# Nanobody mutations at a CdiI domain interface

The target is a CdiI C-terminal domain-containing protein from Dependentiae bacterium.

Target sequence: MNKIYIEVIREEIVVFEGVPCARGKITIGDFDERFGIALEYWTLEDYKRQWRDGLERINTHDKSCFVTYVQDPEKSPFLNWWNLYKVGNKIIIRNQILFAHLYSNKIGDKRFTPNNCYDFLDERIMPEPDEPMPAEWIIDLE

Starting nanobody, numbered sequentially along its chain: QVQLVESGGGLVQAGGSLRLSCAASGSISSSRYMGWYRQAPGKQRELVAAINYNGDTYYADSVKGRFTLSRDNAKNTVYLQMNSLKPEDTAVYYCNVLGNGDYWGQGTQVTVSS

Structure prediction before any mutation:
Amino acid sequence: MNKIYIEVIREEIVVFEGVPCARGKITIGDFDERFGIALEYWTLEDYKRQWRDGLERINTHDKSCFVTYVQDPEKSPFLNWWNLYKVGNKIIIRNQILFAHLYSNKIGDKRFTPNNCYDFLDERIMPEPDEPMPAEWIIDLE
Amino acid sequence: QVQLVESGGGLVQAGGSLRLSCAASGSISSSRYMGWYRQAPGKQRELVAAINYNGDTYYADSVKGRFTLSRDNAKNTVYLQMNSLKPEDTAVYYCNVLGNGDYWGQGTQVTVSS
Repeated sequence: MNKIYIEVIREEIVVFEGVPCARGKITIGDFDERFGIALEYWTLEDYKRQWRDGLERINTHDKSCFVTYVQDPEKSPFLNWWNLYKVGNKIIIRNQILFAHLYSNKIGDKRFTPNNCYDFLDERIMPEPDEPMPAEWIIDLE
Repeated sequence: QVQLVESGGGLVQAGGSLRLSCAASGSISSSRYMGWYRQAPGKQRELVAAINYNGDTYYADSVKGRFTLSRDNAKNTVYLQMNSLKPEDTAVYYCNVLGNGDYWGQGTQVTVSS
């Protein structure tokens, strides 16, 4: 699992579009991508805990995630996360958007948290035959 | 790195139509996560329409039934068809890779005259 790494690369908070943000980076094999960590709803420690727990989860479950961007569902219509799917001896990873109207009814008055985020994971949906495959990253388990 | 190019803005009379395009390029295909924001003078940027890879869509209440988002995944492009335009729709329209604050286009001005 050292082929998948997610980290805070800058803790200095910068306001983007009225939202305080830190800076993160996800690394998957030779690929990496930077992202903004929105801090209005989750704390930086919430993200770090979720990332640690999410990485551990794939050892015992067939689905997991890293939440990289989340705000109050009343204020933002979406979250961004990286979903992990264990399929045979592989972990398949997708970057996905989950719209708030698809999960807010299930939450009710509760918050979306590092502990309950896994309840909203869906199956790895395959595209229609005439649609291209989404970007996927594949890690072979040894 | 992702590059975004918006086009299709302009001046139109109330009740008219415009079609905006956003083409994405770079190391990550962003066609699956793109959305349209708009910003009117003195207001905060708001998400207007978005589509994910699964085909789930979002529309702001102010545009439901008038705006339609579509995509061409082979061209890495999303389109915003804007019908029954109102002066309140006047704004700079931006496309963005959702959840990634680094990838904004330059914006395209839409002006709806009464």

Every structure and outcome here is a prediction, with no affinity measurement behind it.

## Across the binder's loops

Do R32S, Y53R and N100P together leave predicted binding intact? No, they impair it, so the starting nanobody remains the working design. Y53 in CDR2 packs against the target's P127 and P134 and hydrogen-bonds to its P132 backbone. R32 in CDR1 grazes the target, and N100 in CDR3 makes no stable contact. The variant cannot be placed reliably, so its contacts offer no explanation.

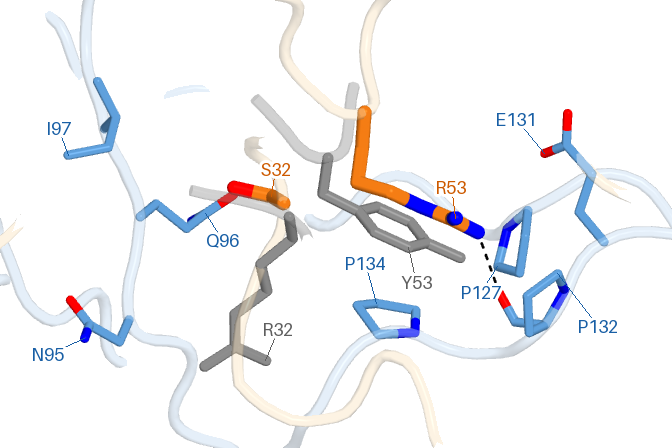
Y53R and R32S near the target's N95, P132 and P134, with old side chains gray, new ones orange and target residues blue. Each close-up shows one of several predicted models, with close polar atoms joined by dashes; the discussion ignores those that don't recur across predictions.

Is the I28T, S31L, G101F variant predicted to hold the target more tightly? Seemingly yes, and it becomes the working design. In CDR3, F101 packs against the target's F16, C21 and G36, where glycine had no lasting contact. In CDR1, L31 newly brushes the target's M133 to A135, while position 28 stays free. The pose shifts too. Burying a ring plausibly helps, but this round cannot apportion credit.

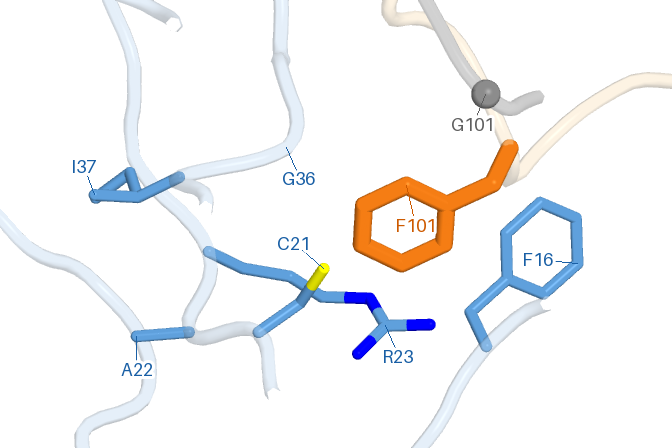
G101F beside the target's F16, C21 and G36.

## CDR3 and the target's F16 and R23

After S30E, Y58H and F101R, does predicted binding go down? Yes, it does, and the mutations are dropped. E30 loses serine's packing on the target's A135, while H58 in CDR2 keeps tyrosine's contacts with the target's P77 and F99. R101 loses the ring's packing altogether, perhaps because a positive charge is unwelcome near the target's R23.

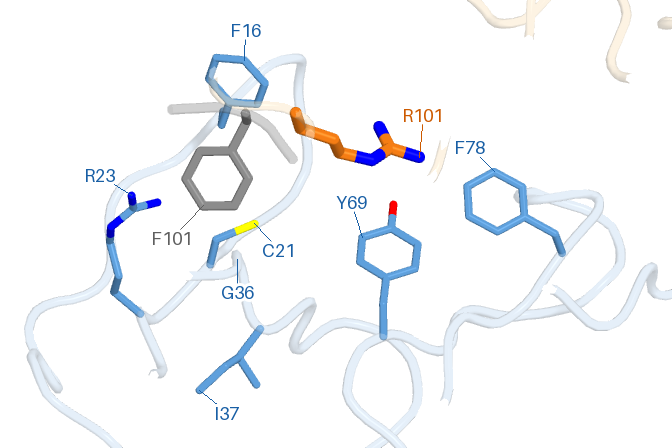
F101R near the target's F16, C21 and R23.

Do Y33M, D56Y and F101Y leave modelled binding intact? No, they impair it and are set aside. M33 in CDR1 still packs on the target's I97 but cannot replace tyrosine's hydrogen bonds to N80 and N95. Y56 in CDR2 only skims the target's F99, where aspartate packed on both F99 and L102. Y101 keeps the target's F16 but trades C21 and G36 for Y69. Any of these could contribute.

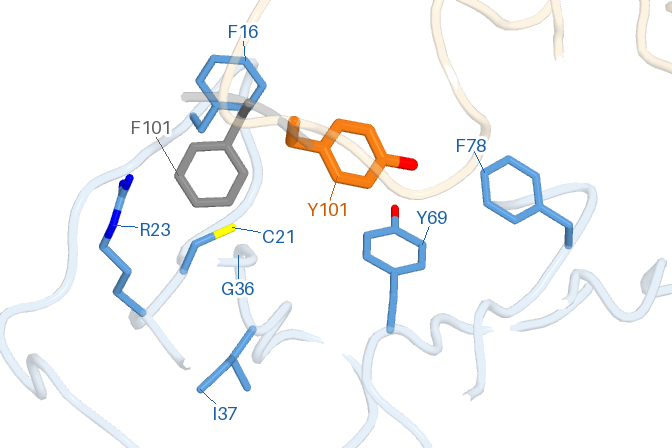
F101Y among the target's F16, C21, G36 and Y69.

Does the D102Q variant grip more tightly in the model? Seemingly not; its grip stays similar, and D102 is retained. Glutamine replaces CDR3's salt bridge to the target's R23 with hydrogen bonds to R23 and the G36 backbone, in a shifted pose. A neutral polar partner apparently suffices here.

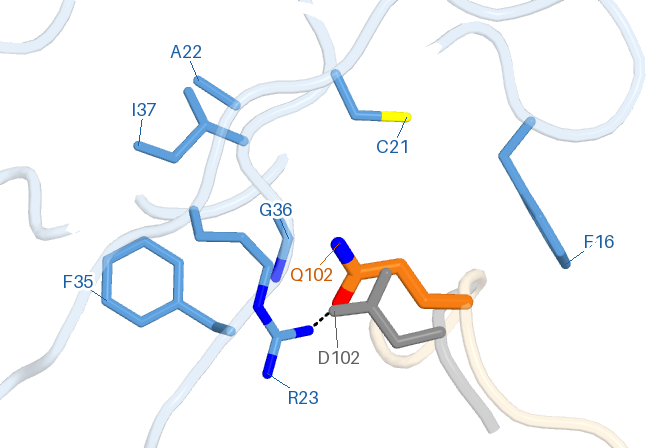
D102Q near the target's R23 and G36, with the old binder laid onto the new pose.

With F101D, does expected binding fall? Yes, it falls, so F101 stays. Aspartate still touches the target's F16 and gains a salt bridge to R23, but loses C21 and G36. The charge pair seems a poor exchange for a broad nonpolar surface.

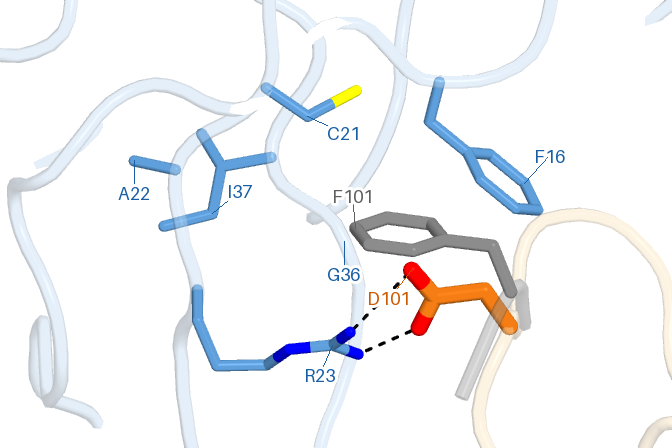
F101D beside the target's F16 and R23.

## Side chains in and around the loop contacts

Do S29F and S30G leave predicted binding intact? Yes, and they improve it; both enter the working design. F29 packs against the target's E33, which serine did not engage. G30 gives up contact with the target's A135, but the binder's T28 and L31 now pack there. Glycine's flexibility may let CDR1 settle, though neither mutation is tested alone.

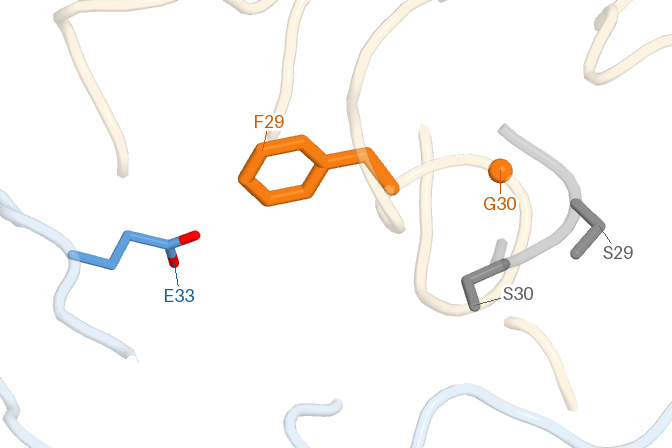
S30G and S29F with the target's E33, the old binder laid onto the new pose.

Is the N54A variant predicted to hold on more tightly? Seemingly not; its grip loosens, and N54 is kept. Neither side chain has a stable target contact at this CDR2 position. The binder's nearby N52 moves its packing from the target's I97 to F99, but the contacts do not clearly explain the loss.

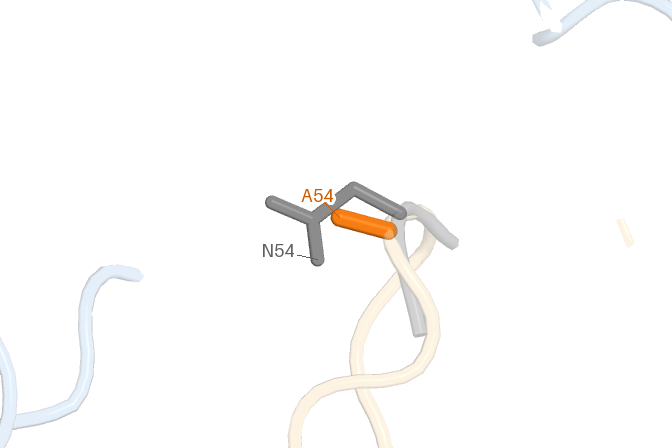
N54A, with no target residue close enough to be drawn.

Does computed binding drop after F101M? Yes, it drops, and phenylalanine stays. Methionine keeps the target's F16, C21 and G36 but misses Y69, which the ring now also reaches. The binder's N100 loses a hydrogen bond to the target's R34 backbone. Nonpolar character alone seems insufficient; the flat, rigid ring probably fits better.

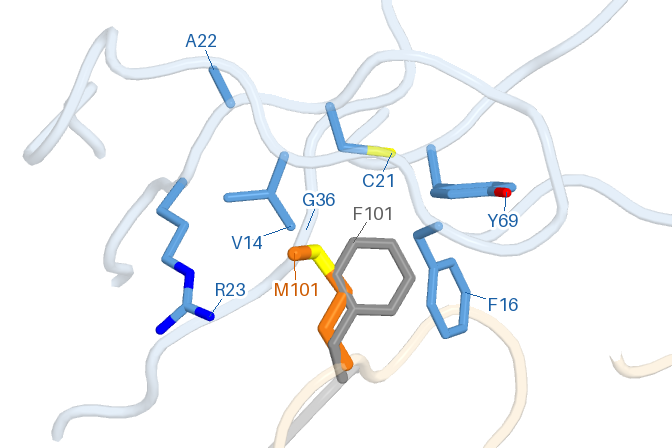
F101M among the target's F16, C21, G36 and Y69.

## CDR1 and the target's E33, N95 and W137

Does R32D leave predicted binding intact? No, it impairs it severely and is discarded. In the working design, R32 forms a salt bridge with the target's E33, hydrogen-bonds to N95 and packs on N95, A135 and W137. Aspartate merely grazes the target's P134, and the pose shifts. A short, negative side chain is probably a poor match for an acidic partner.

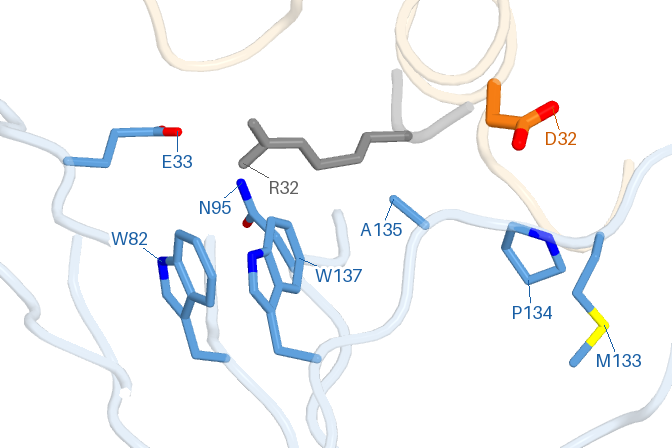
R32D near the target's E33, N95, P134 and W137.

Is the R32Y variant expected to grip more tightly? Seemingly not; its grip loosens sharply, so R32 stays. Tyrosine finds no lasting contact, and the binder's L31 loses its backbone hydrogen bond to the target's A135. Bulk apparently cannot replace arginine's combination of reach, charge and hydrogen bonding.

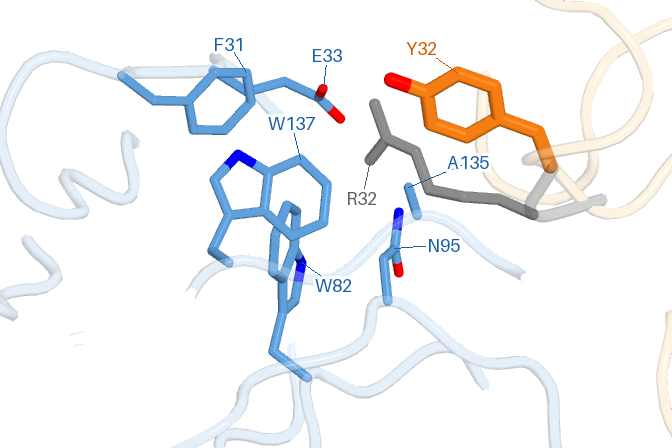
R32Y near the target's E33, N95 and W137.

After R32G, I51L and G99A, does modelled binding go down? Yes, it declines, and none is kept. G32 loses all of arginine's contacts, while position 51 in CDR2 brushes the target's F99 either way. In CDR3, A99 exchanges glycine's backbone hydrogen bond to the target's G36 for packing on Y69, F78 and N80. Losing arginine is a likely cause, but the milder decline than in the previous two rounds does not establish that alanine helps.

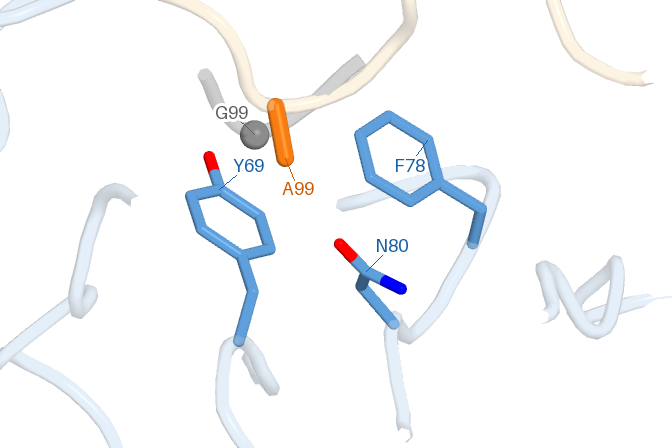
G99A beside the target's Y69, F78 and N80.

## Around the target's R94 to F99 strand

Do Y53A and D102K leave computed binding intact? No, they impair it greatly, and both are dropped. A53 only skims the target's Q96 and P134, losing tyrosine's packing on M133 and P134 and its hydrogen bond to the P132 backbone. K102 packs on the target's F16 but brings a positive charge close to R23, where aspartate made a salt bridge. Lost packing and repulsion may both matter.

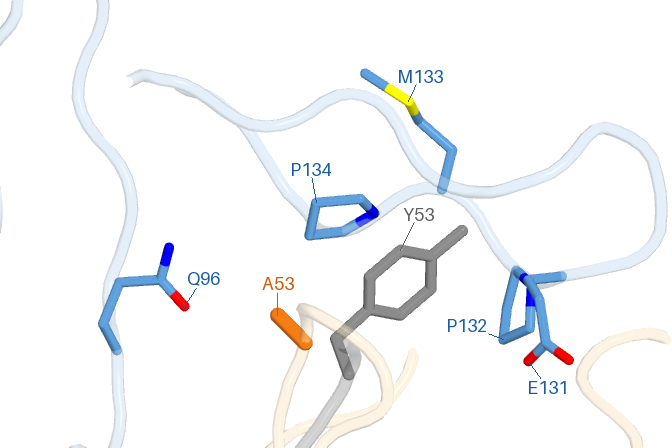
Y53A near the target's Q96, P132, M133 and P134.

Does the N52M, T57L variant hold on more tightly in the model? Seemingly not; it loosens markedly and is set aside. In CDR2, N52 packs on the target's I97 and hydrogen-bonds to its backbone, whereas methionine only packs on F99. L57 loses threonine's faint contacts with the target's F99 and H101. The backbone may be left without a polar partner, though the two effects are not separated.

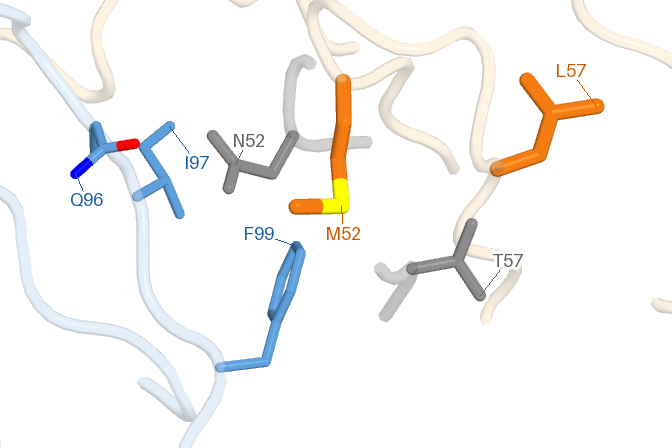
N52M and T57L near the target's Q96, I97 and F99.

Does predicted binding fall with Y33N? No, it rises instead, and N33 joins the working design. Tyrosine hydrogen-bonded to the target's N80 and N95; asparagine bonds to the N95 backbone and still packs on Q96 and I97. The binder's L31 gains a backbone hydrogen bond to the target's M133, although F29 loses its contact. A compact polar side chain may let CDR1 sit closer to the strand.

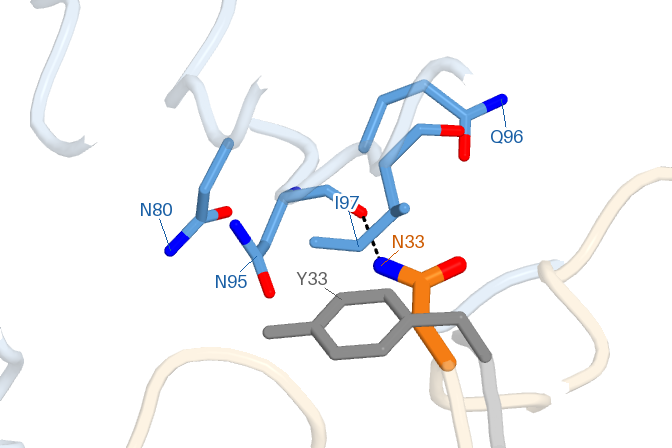
Y33N beside the target's N80, N95, Q96 and I97.

Does N54T leave expected binding intact? Yes, essentially untouched, and N54 remains. Threonine hydrogen-bonds to the target's Q96, which asparagine only brushes. An extra hydrogen bond need not pay off, perhaps because it displaces similar bonds to water.

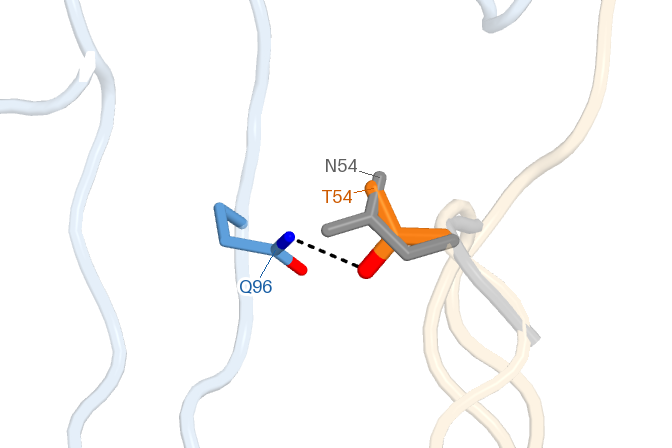
N54T beside the target's Q96.

Is the L31I, N33K, F101D variant predicted to grip more tightly? Seemingly not; its grip is much looser, and it is discarded. I31 preserves leucine's packing on the target's P132 and backbone bonds to M133 and A135. K33 trades the bond to the target's N95 backbone for one to N80. D101 loses the ring's packing and only grazes the target's R23 and R34 to G36. F101D alone weakened an earlier design's predicted binding, so it probably contributes.

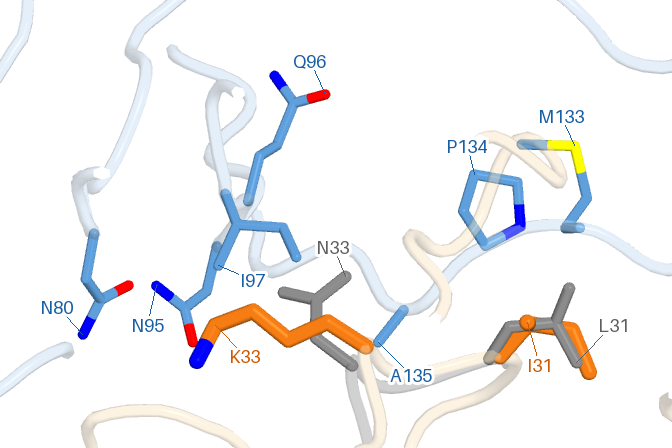
N33K and L31I near the target's N80, N95, M133 and A135.

## What the target favors

The best design carries I28T, S29F, S30G, S31L, Y33N and G101F. It is predicted to bind far better than the starting nanobody, with a confidently modelled interface.

Final sequence: QVQLVESGGGLVQAGGSLRLSCAASGSTFGLRNMGWYRQAPGKQRELVAAINYNGDTYYADSVKGRFTLSRDNAKNTVYLQMNSLKPEDTAVYYCNVLGNFDYWGQGTQVTVSS

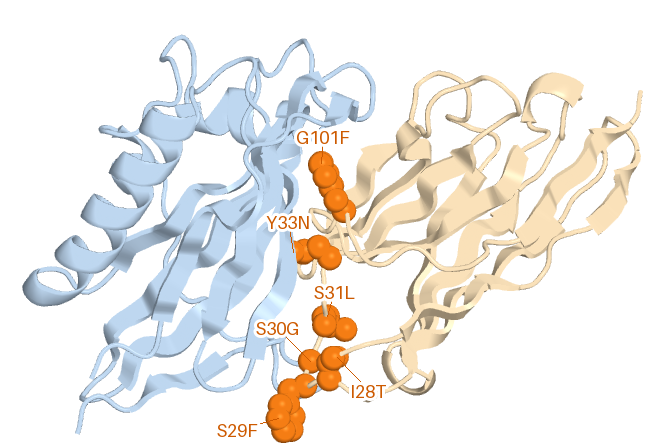
The final complex, with the target pale blue, the binder pale orange and side chains that differ from the start as orange spheres.

The predictions most clearly favor three binder residues: arginine at 32, reaching the target's E33, N95 and W137; phenylalanine at 101, covering its F16, C21 and G36; and a compact polar asparagine at 33, bonding to its N95 backbone. Binder position 102 accepts aspartate or glutamine opposite the target's R23.

With less direct evidence, they favor keeping the binder's N52 against the target's I97 backbone, Y53 against its P134 and L31 along its P132 to A135 loop. The binder's L47, A50, D56, Y58 and L98 complete the packing over the target's P77, F78 and F99.

The predictions argue against replacing the binder's R32 or F101, trimming N54 to alanine and, more tentatively, placing positive charge near the target's R23.